Substitutions in a nanobody against a Nocardioides DUF5655 protein

The starting design was a 117-residue nanobody, modelled with all three CDRs against several strands of a DUF5655 domain-containing protein from an unclassified Nocardioides, and against a nearby helix and loop.

Target sequence: MSGAPAAPRTAEELFRADPAGLAAYRIVHEALVGWGGCEERVGRSQLGFRRARGFAWLWNPRQYLRHATADVVLTFALDHEVASPRIKQAVRTSPLHVVHHVELADPAVDLDPELLGWLHEAYDRA

Starting nanobody: QVQLVESGGGLVQAGGSLRLSCAASGIAVGAYIMAWYRQDPGKQRALVARIELYGGTSYDDSVKGRFTISRDNAKNTVHLQMNSLKPEDTAVYYCNAFDIFAFTNYWGQGTQVTVSS

Predicted starting complex, target first:
Amino acid sequence: MSGAPAAPRTAEELFRADPAGLAAYRIVHEALVGWGGCEERVGRSQLGFRRARGFAWLWNPRQYLRHATADVVLTFALDHEVASPRIKQAVRTSPLHVVHHVELADPAVDLDPELLGWLHEAYDRA
Amino acid sequence: QVQLVESGGGLVQAGGSLRLSCAASGIAVGAYIMAWYRQDPGKQRALVARIELYGGTSYDDSVKGRFTISRDNAKNTVHLQMNSLKPEDTAVYYCNAFDIFAFTNYWGQGTQVTVSS
């Protein structure tokens, strides 16, 4: 008999106890559907968005980072580094692959045209 | 293809110091939660020190103030500076990389640290 809960099967199950994550998911999902849709990869503690390859993720840093300052992060991959104070961290993992982390303090406010524009670029390149 | 290679272990007298190194290939250490674990005979691996995506560090209480984890993204290495070593620090030490997006752990082969009195 397992003492571990079953892995979430949907984004709503994943974010059931995470209002910020759920709010971010709904906004991002609506945008992605509007751009043509993509595959959602539901993990135990993060949600990945994928076309030919993964291009963006929503995750709760408090589950992984002891010094987290936000309840949800949007991560997206571009072929270049975005120079913006909104970028918490950018990590170049290959010559044409830079992973960017943006903390979402208030998803309804923070997922604005600028941030969604970066996500759209990541979507198009995937 | 991901490979973590530890070095810097060995025999040292109590009160001494060692610096463990973990050279990574196939991943960029800055994109992962990196950690050092230790394993005593017959026990599960235990977290010793951890460095997060944004550089935040945390330590087991028994090593706070004596051990320091650091990361060098340019050289793609992670280090554990071990000062004021005690016989109870004797263990095999492992480098670990955790990919929060793939939910995957990568492990090195381990390096023995032996602290004699």

Numbering runs sequentially along each chain, with no antibody scheme. In CDR1, A28 rested on target T93 and I33 on target Y64. In CDR2, R50 and E52 hydrogen-bonded to the target backbone at Y64 and R66, while L53 and Y54 reached the strands. From CDR3, I100 and F101 covered an aromatic patch around target W59.

All structures and effects on binding were inferred from computation, not measured. Each step altered the template, meaning the best design so far.

1. Y54->A cut back a CDR2 tyrosine that lay against target L65, K88, Q89 and H101. Under this substitution, predicted binding was far worse. The nanobody could no longer be placed reliably, probably because a methyl group cannot fill the space the ring had occupied.

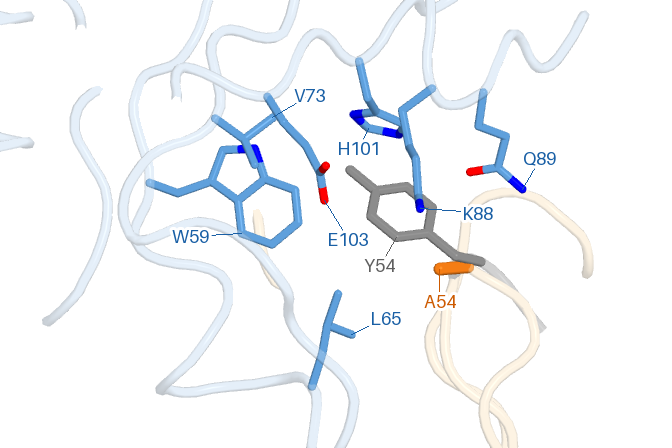
Y54->A laid onto the template's pose, with the old side chain gray, the new one orange and target residues, including L65, K88, Q89 and H101, blue. The close-ups each come from a single predicted structure, whose polar contacts are dashed; the discussion ignores those that don't recur across predictions.

2. I100->Y + F101->T changed CDR3 neighbours whose backbones bonded to target Q46. I100 had touched target W59 and Y64, and F101 target W57, W59, T75 and H101. The pair was predicted to strongly disfavor complex formation, and no convincing arrangement emerged. Crowding at 100 or loss of the ring at 101 could each explain that.

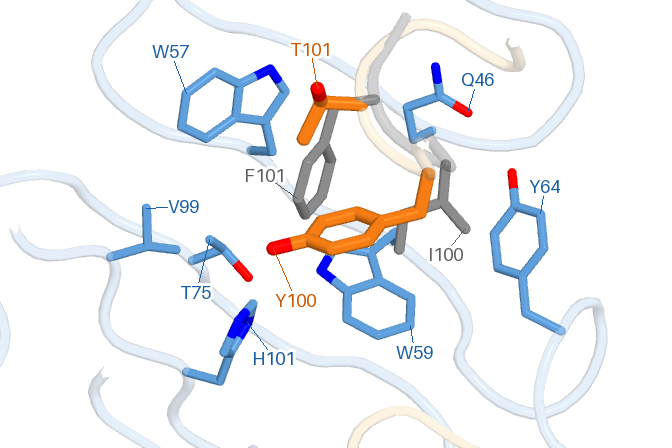
I100->Y + F101->T beside target Q46, W57, W59, Y64, T75 and H101.

3. E52->D + I100->M shortened the CDR2 acid lying on target L65 and R66 and replaced the isoleucine on target W59 and Y64. Together they were expected to raise affinity, and this became the template. D52 kept the L65 contact and the bond to the R66 backbone, and M100 kept the isoleucine's partners. The backbone of binder T57 gained a bond to target R66, and binder F103 reached target G43 and Q46. A shorter acid or a more flexible hydrophobe may have seated the loops better, but this step did not separate them.

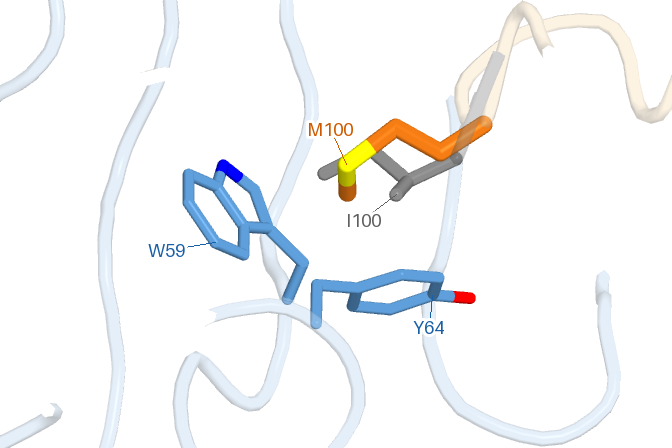
I100->M against target W59 and Y64.

4. R50->F replaced the CDR2 arginine that hydrogen-bonded to the backbone of target Y64. In the model, this left the binder far less sticky toward the target, with no dependable binding geometry. A phenyl ring cannot donate that hydrogen bond, which was the likely cost.

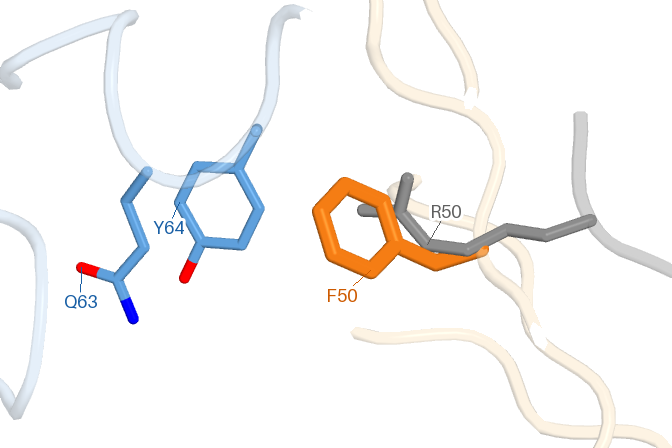
R50->F near target Q63 and Y64.

5. G30->Y + D52->N changed a CDR1 glycine that grazed target V91 and the aspartate at target L65 and R66. Applied to the template, the pair heavily disfavored predicted binding and left the placement uncertain. Tyrosine may have crowded CDR1, or the neutral amide may have held the target backbone less well than a carboxylate.

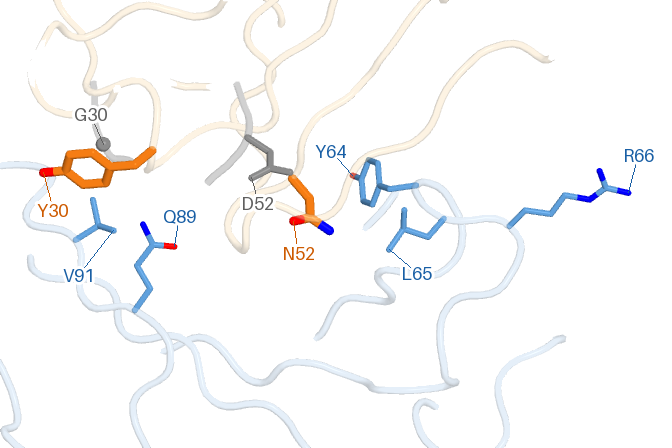
G30->Y + D52->N with target Y64, L65, R66, Q89 and V91.

6. L53->S replaced a CDR2 leucine that leaned on target W59 and bonded through its backbone to target Q89. Computed binding was much worse, and no clear complex emerged. Serine could in principle make the same backbone bond, so the loss of nonpolar cover for the tryptophan seemed the likelier cause.

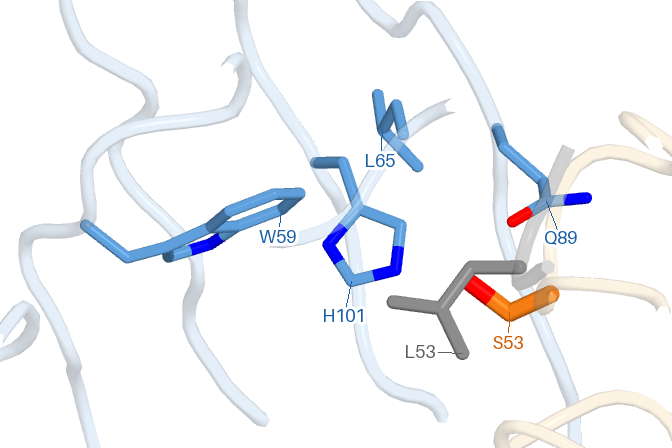
L53->S laid onto the template's pose, among target W59, L65, Q89 and H101.

7. R50->Q put a polar amide in place of the arginine bonded to the backbone of target Y64. This was predicted to disfavor complex formation severely, and the binder found no well-defined position. Glutamine can donate hydrogen bonds, so steps 4 and 7 together suggested that arginine's reach or charge mattered.

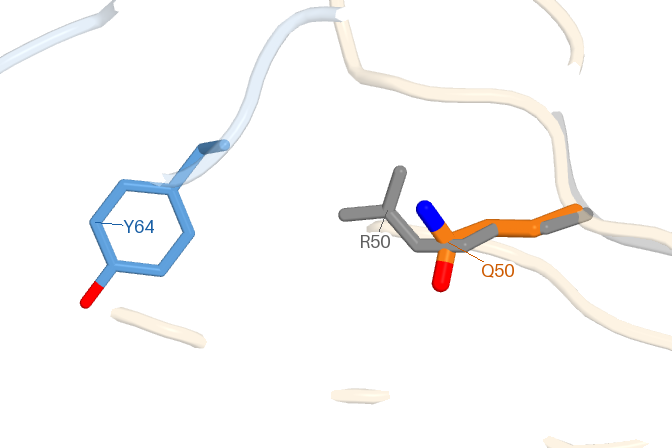
R50->Q beside target Y64.

8. D52->V made a branched hydrophobe of the aspartate that touched target L65 and bonded to the R66 backbone. It was expected to lower affinity greatly. The binder still docked, with V52 against target Y64 and L65 and some new packing nearby. However, the hydrogen bonds from binder positions 50, 52 and 57 to this stretch disappeared, and binder Y54 left target L65. The added packing apparently could not replace that polar network.

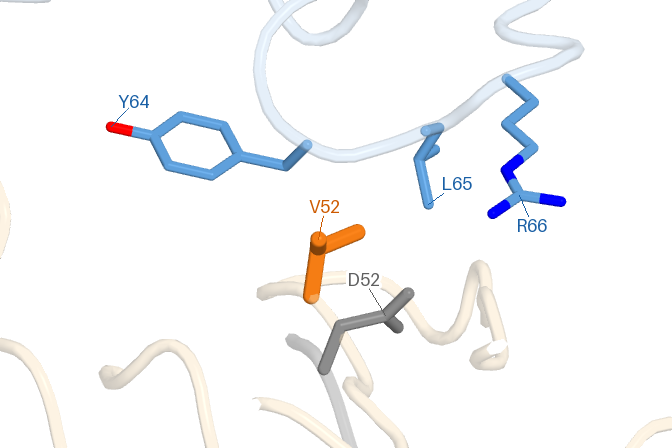
D52->V with target Y64, L65 and R66.

9. F103->G removed a CDR3 ring that lay on target G43 and Q46. This rendered the modelled binder stickier, and it was carried forward. G103 made no persistent contact with the target, so the contacts did not explain the gain. Glycine may have let the loop adopt a more comfortable conformation.

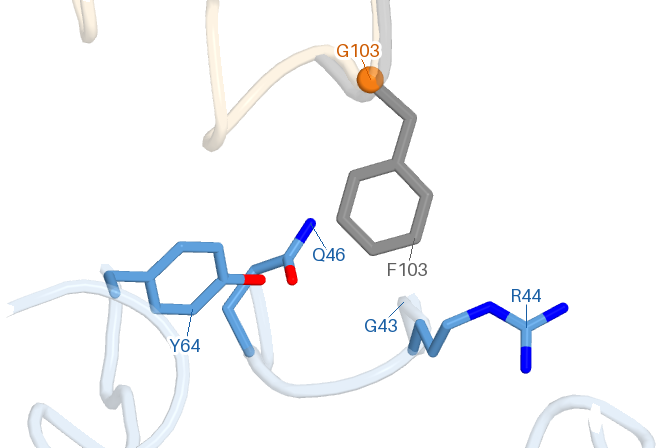
F103->G near target G43, R44, Q46 and Y64.

10. A31->Q + M100->V enlarged a CDR1 alanine that brushed target V91 and T93 and shortened the methionine on target W59 and Y64. Applied to the template, they sharply disfavored computed binding, leaving no trustworthy complex to inspect. Glutamine may have lacked room, or valine may have fallen short of the rings that isoleucine and methionine both reached.

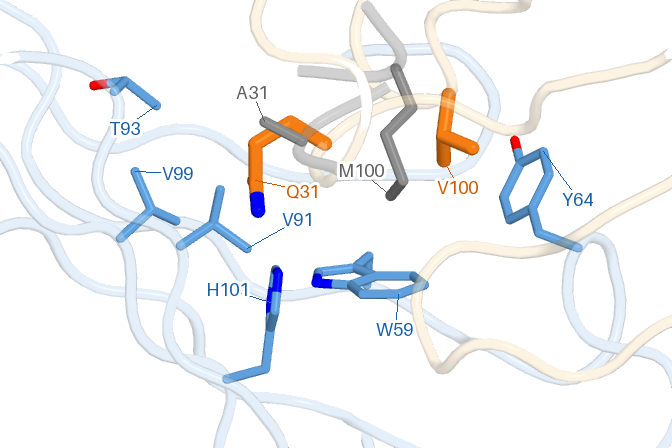
A31->Q + M100->V with target W59, Y64, V91 and T93.

11. Y54->F + F98->Y took a hydroxyl from the CDR2 ring on target L65, K88, Q89 and H101 and added one to a CDR3 ring on target Y64. Predicted binding was better, and both joined the template. F54 kept the tyrosine's partners and added target W59, whereas Y98 had no lasting target contact. A better fit for the less polar ring at 54 was plausible, though neither substitution was tried alone.

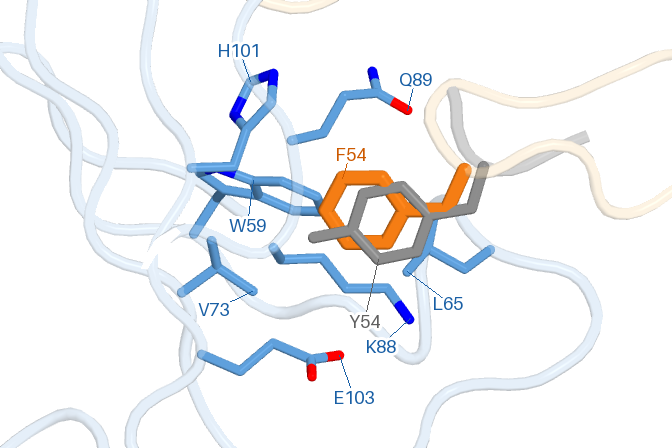
Y54->F among target W59, L65, K88, Q89 and H101.

12. I33->K + F101->Q replaced the CDR1 isoleucine on target Y64 and the CDR3 ring on target W57, W59, T75 and H101. In the prediction, they strongly disfavored complex formation, and the binder's position was unresolved. Both put polar groups against largely aromatic surface, where shedding water would probably be poorly repaid. Either could have been responsible.

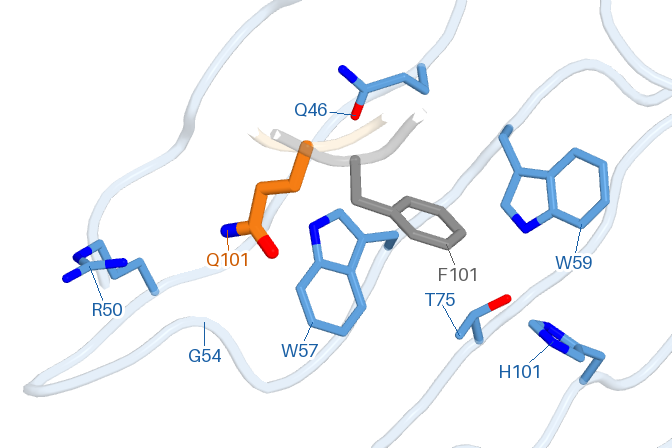
F101->Q laid onto the template's pose, near target Q46, W57, W59, T75 and H101.

13. F54->V + F101->I exchanged two rings for branched aliphatic side chains. Both rings had touched target W59 and H101, with F54 also on target L65, K88 and Q89, and F101 on target W57 and T75. The pair was expected to lower affinity steeply, and gave no reliable docking. Hydrophobicity alone therefore seemed insufficient at one or both sites, where size or flatness probably counted too.

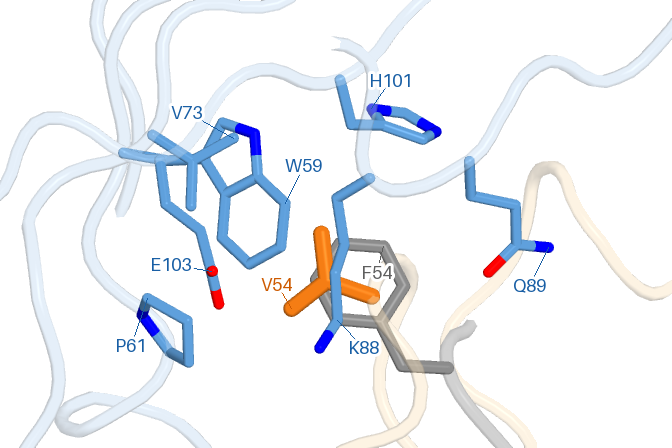
F54->V among target W59, K88, Q89 and H101.

14. G56->E + T57->Q changed two CDR2 residues that by then only skimmed target R66. They made the modelled binder much less sticky. E56 touched target H67 and bonded to its backbone, but Q57 made no stable contact and binder D52 lost its bond to the R66 backbone. The new interaction may have come at the price of a shifted CDR2.

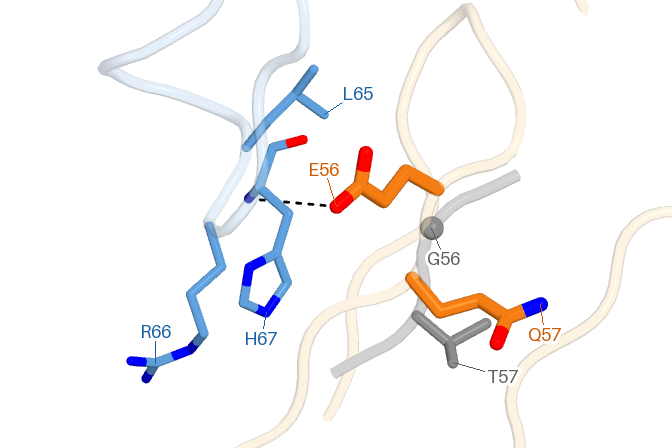
G56->E + T57Q's positions are shown beside target L65, R66 and H67.

15. D52->E restored the original glutamate where aspartate touched target L65 and bonded to the R66 backbone. On this template, it greatly disfavored predicted binding. Yet E52 contacted target L65, R66 and H67, bonding to the backbone of the last two. Binder T57, S58 and F101 also gained interactions with target H67, R66 and Q46, respectively, although F101 lost target H101. The contacts did not readily explain so large a drop, but the longer acid may have nudged the binder off its best seat.

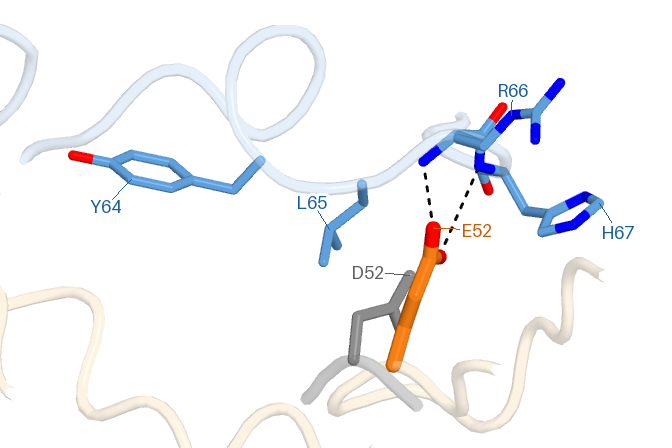
D52->E with target Y64, L65, R66 and H67.

The best design was the template from step 11, carrying E52->D + Y54->F + F98->Y + I100->M + F103->G. It was predicted to bind far better than the starting nanobody, through a confidently modelled interface.

Final nanobody: QVQLVESGGGLVQAGGSLRLSCAASGIAVGAYIMAWYRQDPGKQRALVARIDLFGGTSYDDSVKGRFTISRDNAKNTVHLQMNSLKPEDTAVYYCNAYDMFAGTNYWGQGTQVTVSS

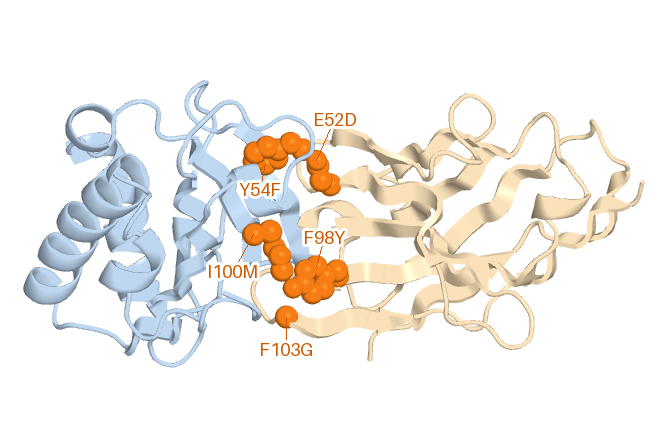
The final complex, with the target pale blue, the binder pale orange and the side chains that differ from the start as orange spheres.

The predictions favored a binder that covered the target's aromatic surface around W57, W59, Y64 and H101 with well-fitted nonpolar side chains. That meant rings at binder positions 54 and 101, leucine at 53, methionine at 100 and isoleucine at 33, although 33, 100 and 101 were only changed in pairs. Alongside this patch, they favored hydrogen bonds to the target backbone at Y64 and R66, from a long, basic arginine at 50 and a short, acidic aspartate at 52. Glycine was preferred to phenylalanine at 103.

They argued against shrinking the central hydrophobes or making them polar, replacing binder R50, and lengthening binder D52 or making it nonpolar. Larger side chains at binder positions 30, 31, 56 and 57 were also suspect, though only from paired substitutions. Extra contacts around the target's R66 and H67 loop did not improve predicted binding when existing contacts were lost along the way.